# Mutating a minibinder against methylmalonyl-CoA mutase

The target is a bacterial methylmalonyl-CoA mutase.

Target sequence: MELNKKIRVLLVSDSPGHATGYYVVGKGLREAGIEVILGGFQIPPQIVKSAVQEDVDFIGYRIMDGAPEILVPRLVELLKERSIRDIQIIVGGIIPPPIVPTLKGIGIEGIFTPGTKISDIVDYVRSHFDAGTSG

Starting binder sequence: NDNVLSEEDAKFLLKNLKAVVKYYKKYYKPSKEETKKFIEEKVREYLGPKINPDQEYALSELLKLV

All structures and verdicts on binding here are computed predictions, untested by experiment.

1. What does valine in place of the binder's Lys42 do? The mutation is predicted to be harmful. Lys42, on helix 2, forms a salt bridge with the target's Asp65, and the mutant cannot be placed reliably on the target. Losing that charge pair is a plausible cause. The starting sequence remains the working design.

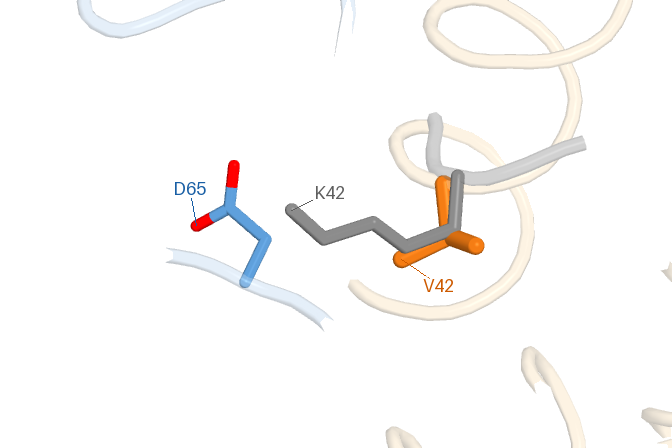
Valine (orange) in place of Lys42 (gray), with the target's Asp65 (blue). Each close-up shows one of several predicted models, with close polar atoms joined by dashes; only those that persist from model to model count as bonds in the text.

2. How does the binder fare with isoleucine in place of both Asp9 and Leu13, lysine in place of Val20 and serine in place of Glu45? It is a poorer predicted binder and is set aside. In the working design, Asp9 rests against the target's Ile43 and Pro45, Leu13 grazes its Ile43, Val20 meets its Gly66, and Glu45 lies near its like-charged Asp65. The mutant's position is uncertain, and no single mutation can be blamed.

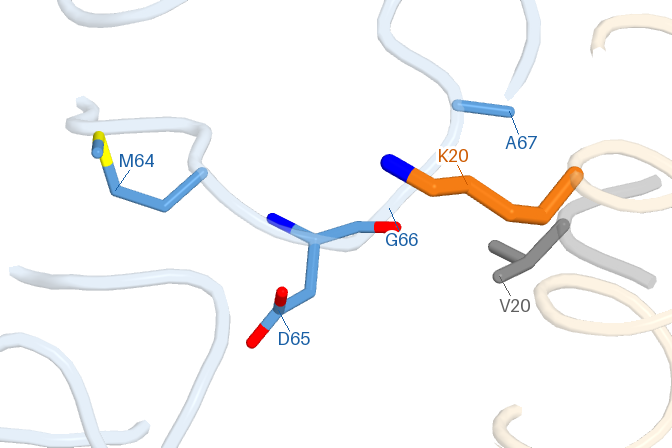
Lysine in place of Val20, with the target's Met64, Asp65, Gly66 and Ala67.

3. What follows from glutamine in place of Glu8 and Glu45, with phenylalanine in place of Tyr23 and Tyr46? The score is about level, so the working design stays. Gln45 trades a like-charge approach for a hydrogen bond to the target's Asp65. The phenylalanines lack hydroxyls and lose hydrogen bonds to the target: Glu69 from position 23, and Asp65 and the Asp14 backbone from position 46. Phe46 still lies against the target's Ser15 and Phe41, while Gln8 has no lasting contact. Gains and losses may cancel.

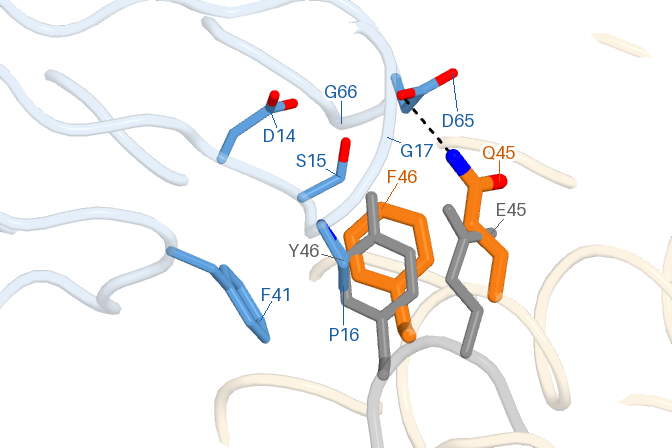
Phenylalanine in place of Tyr46 and glutamine in place of Glu45, with target residues including Asp14, Ser15, Phe41 and Asp65.

4. What is the effect of histidine in place of Val20? This mutant is inferior by the score and is dropped. Val20, on helix 1, sits against Gly66 in a target loop. No dependable arrangement emerges with histidine, perhaps because a larger, polar ring fits badly so near the target's backbone.

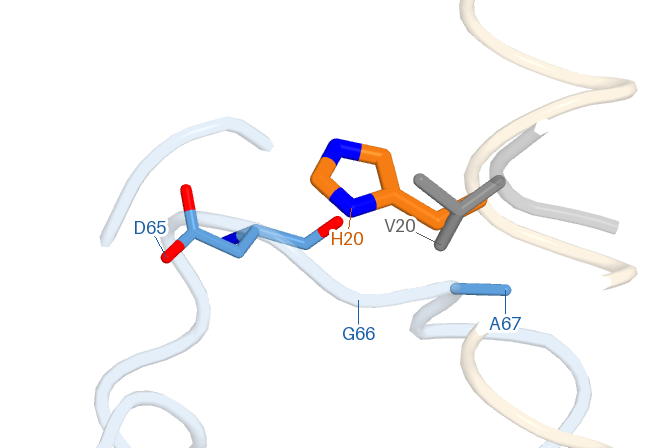
Histidine in place of Val20, with the target's Asp65, Gly66 and Ala67.

5. And histidine in place of Asn16? It is predicted to be helpful and enters the working design. Asn16, on helix 1, hydrogen-bonds to the backbone of the target's Ala67 and touches its Leu71. Histidine keeps both interactions and also lies against the target's Gly66, Ala67 and Ile70, so the ring seems to add packing while preserving the polar anchor. Elsewhere, the binder's Leu13 settles onto the target's Ile43, and Tyr46 loses its hydrogen bond to the target's Asp65.

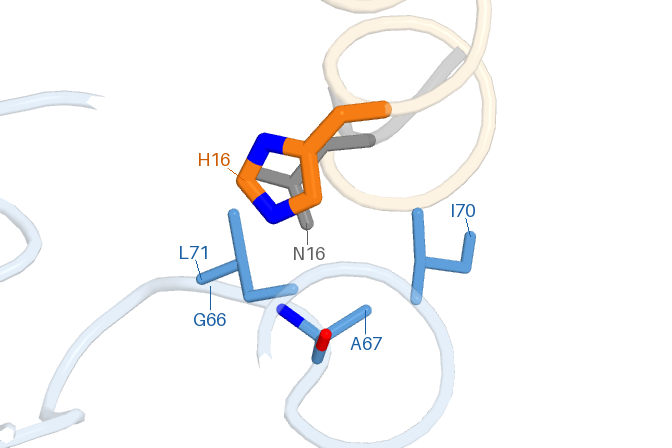
Histidine in place of Asn16, with the target's Gly66, Ala67, Ile70 and Leu71.

6. What comes of tryptophan in place of Glu45? The mutation is predicted to be harmless but no improvement, and is not kept. Glu45, on helix 2, touches the target's Pro16 in the working design. The larger tryptophan also reaches the neighboring Ser15, which apparently is not enough to matter here.

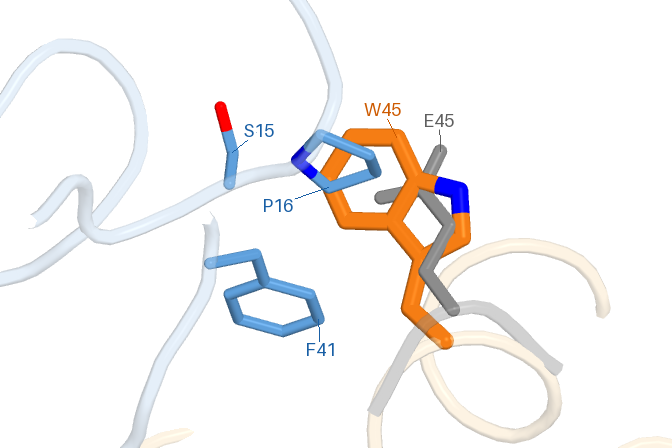
Tryptophan in place of Glu45, with the target's Ser15, Pro16 and Phe41.

7. How does a mutant compare that has glutamine in place of Asn3, tryptophan in place of Phe12, threonine in place of His16 and leucine in place of Tyr46? It is a far poorer predicted binder and is discarded. Asn3 only brushes the target's Gln46, but Phe12 and His16 cover its Ile70 and Leu71, and Tyr46 meets its Phe41 and Asp14 backbone. The mutant has no trustworthy placement. Changing these rings together probably disrupts the fit, though their shares cannot be separated.

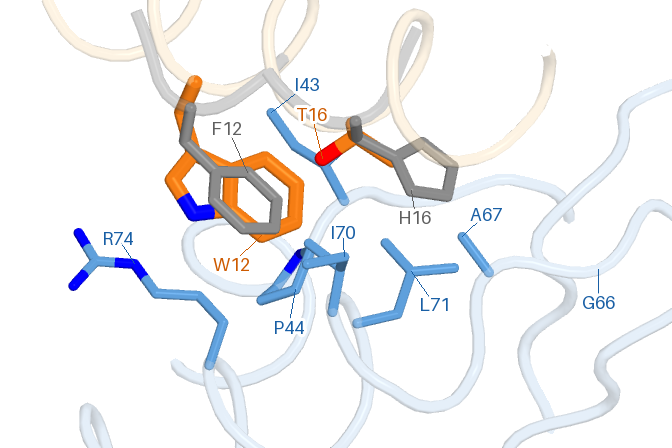
Tryptophan in place of Phe12 and threonine in place of His16, with target residues including Pro44, Ala67, Ile70 and Leu71.

8. What happens with aspartate in place of Phe12? The result is inferior by the score, so Phe12 stays. Its ring, on helix 1, nestles among the target's Pro44, Ile70, Leu71 and Arg74. The mutant cannot be positioned with confidence. A short, charged side chain is probably ill suited to this largely nonpolar patch, even with an arginine nearby.

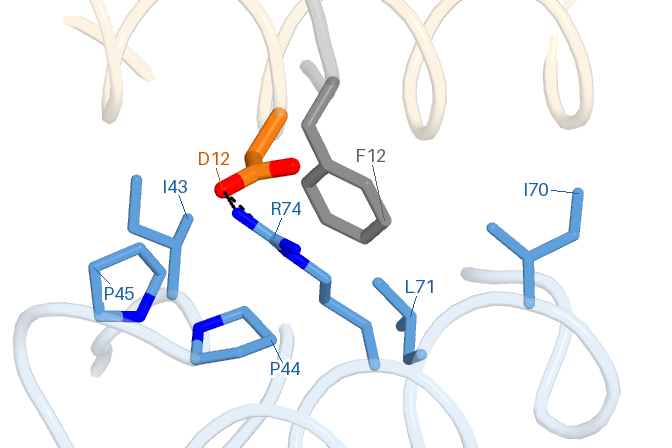
Aspartate in place of Phe12, with target residues including Pro44, Ile70, Leu71 and Arg74.

9. What about arginine in place of Glu8, glutamate in place of Asp9 and leucine in place of His16? Together they are predicted to be very harmful, and none is kept. In the working design, Glu8 forms a salt bridge with the target's Arg74, Asp9 touches its Pro45, and His16 bonds to its Ala67 backbone. The mutant's contacts are unresolved. Arginine could repel the target's Arg74, and a leucine side chain cannot hydrogen-bond, so either may contribute.

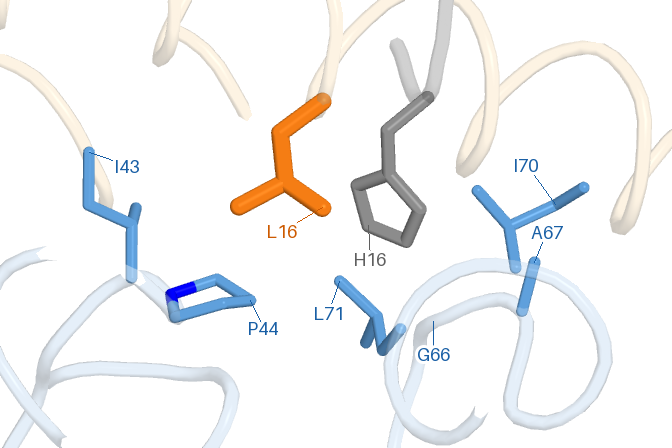
Leucine in place of His16, with target residues including Gly66, Ala67, Ile70 and Leu71.

10. What results from asparagine in place of Asp2, valine in place of Leu13, arginine in place of Tyr23 and tryptophan in place of Glu45? This is a far better predicted binder, and it becomes the working design. Trp45 spreads over the target's Ser15, Pro16 and Phe41, where glutamate met only the proline. Val13 keeps the contact with the target's Ile43, and Tyr46 now joins it. Arg23 loses tyrosine's hydrogen bond to the target's Glu69 and merely skims its Gly66 and Ala67, while Asn2 has no stable contact. Since Trp45 alone makes little difference, the gain seems to need one or more of the other mutations.

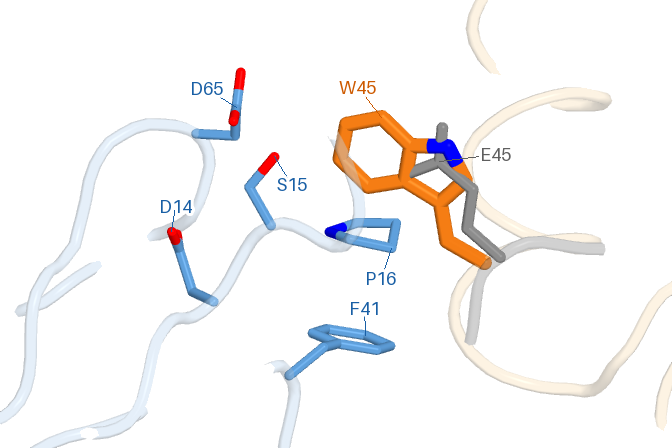
Tryptophan in place of Glu45, with the target's Asp14, Ser15, Pro16, Phe41 and Asp65.

11. How do threonine in place of Asp9, methionine in place of Phe12 and glycine in place of Ala19 affect the design? They leave it far inferior by the score and are rejected. Asp9 normally touches the target's Pro45, Phe12 fills the patch around its Leu71, and Ala19 just reaches its Ile70. No reliable complex is predicted. Methionine lacks the flat ring and glycine may loosen helix 1, but neither effect is isolated.

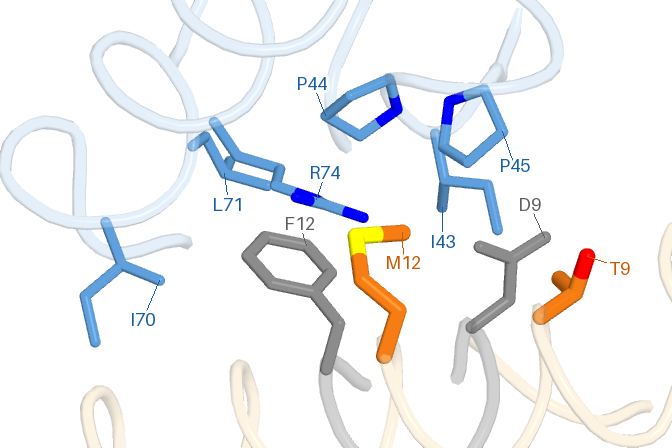
Methionine in place of Phe12 and threonine in place of Asp9, with target residues including Pro44, Pro45, Ile70 and Leu71.

12. What is predicted for leucine in place of His16, phenylalanine in place of Val20, asparagine in place of Arg23 and threonine in place of Trp45? The mutant is a much poorer predicted binder, and the working design stands. His16, Val20 and, loosely, Arg23 line the target's loop at Gly66 and Ala67, while Trp45 covers its Ser15, Pro16 and Phe41. Where the mutant sits is unclear, possibly because both contacting helices lose their fit at once.

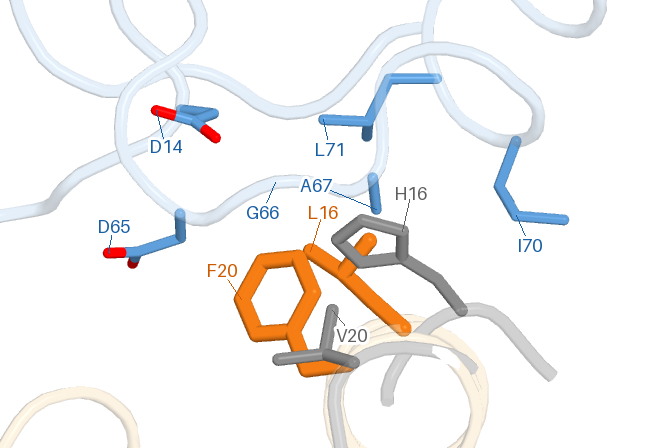
Leucine in place of His16 and phenylalanine in place of Val20, with target residues including Gly66, Ala67, Ile70 and Leu71.

13. What does lysine in place of Leu63 do? It is predicted to be harmless, with no clear benefit, and is not carried forward. Position 63 is on helix 3, and neither side chain keeps in touch with the target. The binder's His16 picks up a contact with the target's Gly66, to no evident effect.

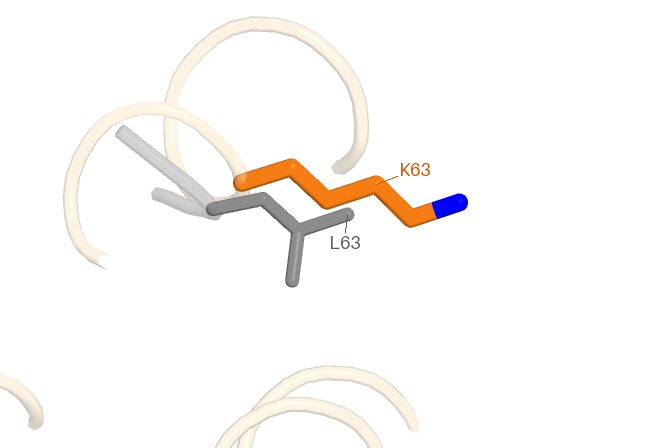
Lysine in place of Leu63, with no target residue near enough to draw.

14. How does the binder respond to leucine in place of Phe12 and glutamate in place of both Arg23 and Lys42? The set is predicted to be strongly harmful and is dropped. Phe12 lies against the target's Pro44, Ile70, Leu71 and Arg74, whereas Arg23 and Lys42 lightly touch the target loop carrying Asp65. The mutant finds no convincing position. Leucine may fill the patch less well, and the new negative charges may be repelled by that aspartate.

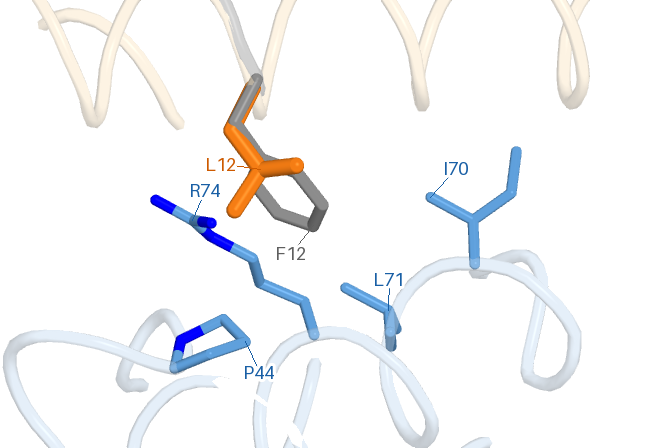
Leucine in place of Phe12, with the mutant laid onto the earlier design's pose beside the target's Pro44, Ile70, Leu71 and Arg74.

15. What is the outcome with lysine in place of Asp54? By the score it is roughly equal to the working design, which is retained. Neither residue at this helix 3 position makes a lasting target contact, which may be why reversing the charge matters so little.

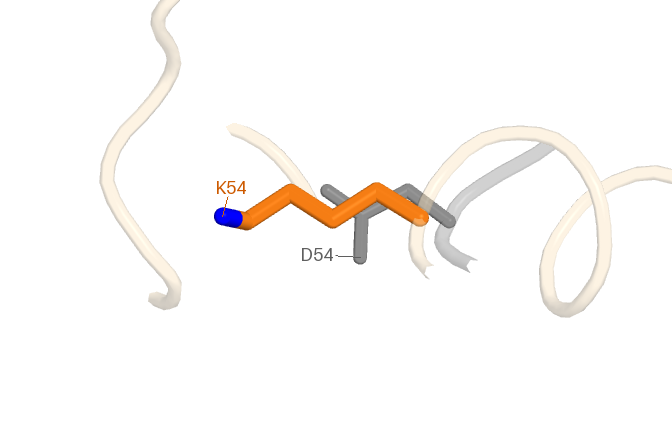
Lysine in place of Asp54, with no target residue close enough to show.

16. What happens with glycine in place of Pro49, alanine in place of Ile51 and lysine in place of Gln55? The mutant is superior by the score and takes over as the working design. Positions 49 and 51 lie in a binder loop and position 55 in helix 3. None steadily touches the target before or after, so the contacts do not explain the gain.

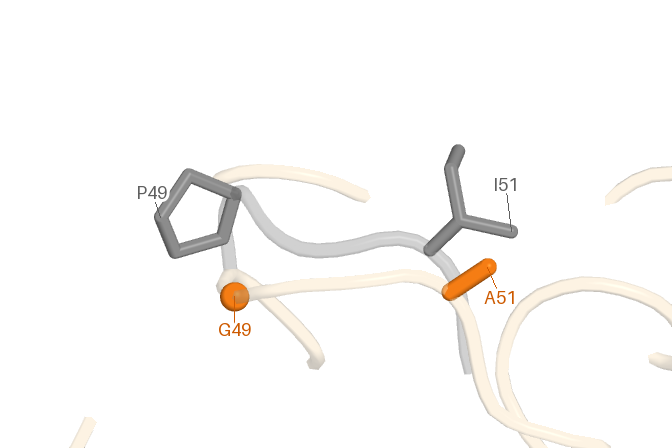
Glycine in place of Pro49 and alanine in place of Ile51, with the old binder laid onto the new pose and no target residue near enough to draw.

17. What about alanine in place of Asp9, glutamate in place of Phe12, histidine in place of Val13 and lysine in place of Arg23? A far poorer predicted binder results, and it is set aside. In the working design, Arg23 now hydrogen-bonds to the backbone of the target's Asp65 and Gly66, Asp9 meets its Pro45, and Val13 grazes its Ile43. The mutant's placement is uncertain. An acid on Phe12's nonpolar patch is a likely contributor, given the result with aspartate alone.

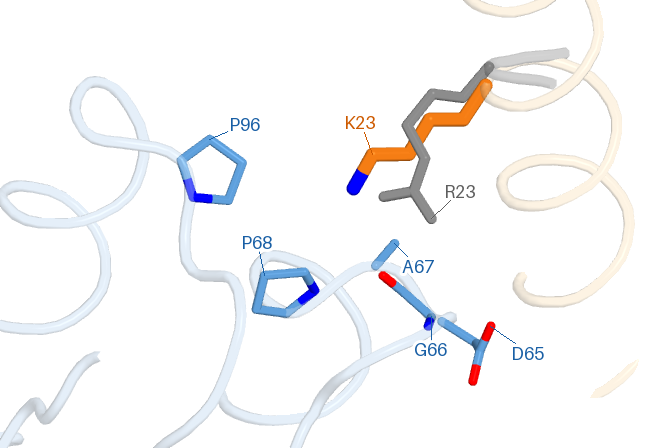
Lysine in place of Arg23, with the mutant laid onto the earlier design's pose near target residues including Asp65, Gly66 and Ala67.

18. How does a mutant fare with aspartate in place of Leu5, tryptophan in place of Phe12 and methionine in place of Trp45? It is far inferior by the score and is not adopted. Asp5 loses leucine's faint contact with the target's Ile43 and Gln46. Trp12 meets the same target residues as phenylalanine, and Asp9 gains a salt bridge with the target's Arg74. Met45 holds the target's Pro16 and Phe41 but gives up its Ser15 and Asp65. That reduced coverage may matter, as may the extra bulk at position 12.

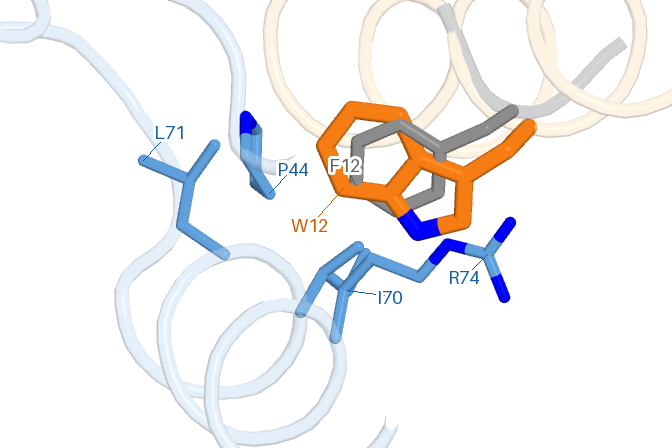
Tryptophan in place of Phe12, with the target's Pro44, Ile70, Leu71 and Arg74.

The best design overall is mutant 16, which also carries the mutations of mutants 5 and 10. It is a far better predicted binder than the starting sequence, and its interface is modelled with confidence.

Final binder sequence: NNNVLSEEDAKFVLKHLKAVVKRYKKYYKPSKEETKKFIEEKVRWYLGGKANPDKEYALSELLKLV

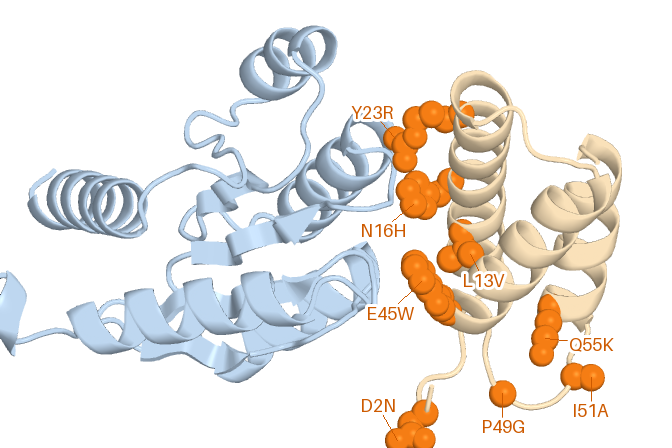
The whole final complex, with the target pale blue, the binder pale orange and the side chains that differ from the start as orange spheres.

Against this target, the predictions favor an interface carried by binder helices 1 and 2. On helix 1, they favor phenylalanine at position 12, set among the target's Pro44, Ile70, Leu71 and Arg74, and histidine at position 16, which combines packing on Ile70 and Leu71 with a hydrogen bond to the target's Ala67 backbone. A compact valine at position 20 suits the approach to the target's Gly66. Around this core, Glu8 pairs with the target's Arg74, Asp9 rests on its Pro45, and Arg23 bonds to its backbone at Asp65 and Gly66, although none of these is tested alone.

On helix 2, the favored design has aromatic side chains at positions 45 and 46. Trp45 covers the target's Ser15, Pro16, Phe41 and Asp65, and Tyr46 lies against its Phe41 and Ile43. The tryptophan accompanies a gain only in combination with other mutations. Lysine is preferred to valine at position 42, near the target's Asp65.

The predictions argue against an acid at binder position 12 and histidine at position 20. Every other replacement of Phe12 or His16 also comes with a loss, though always alongside further mutations. Away from the interface, single lysines at positions 54 and 63 are tolerated, and Gly49, Ala51 and Lys55 are favored as a group, for reasons the contacts do not reveal.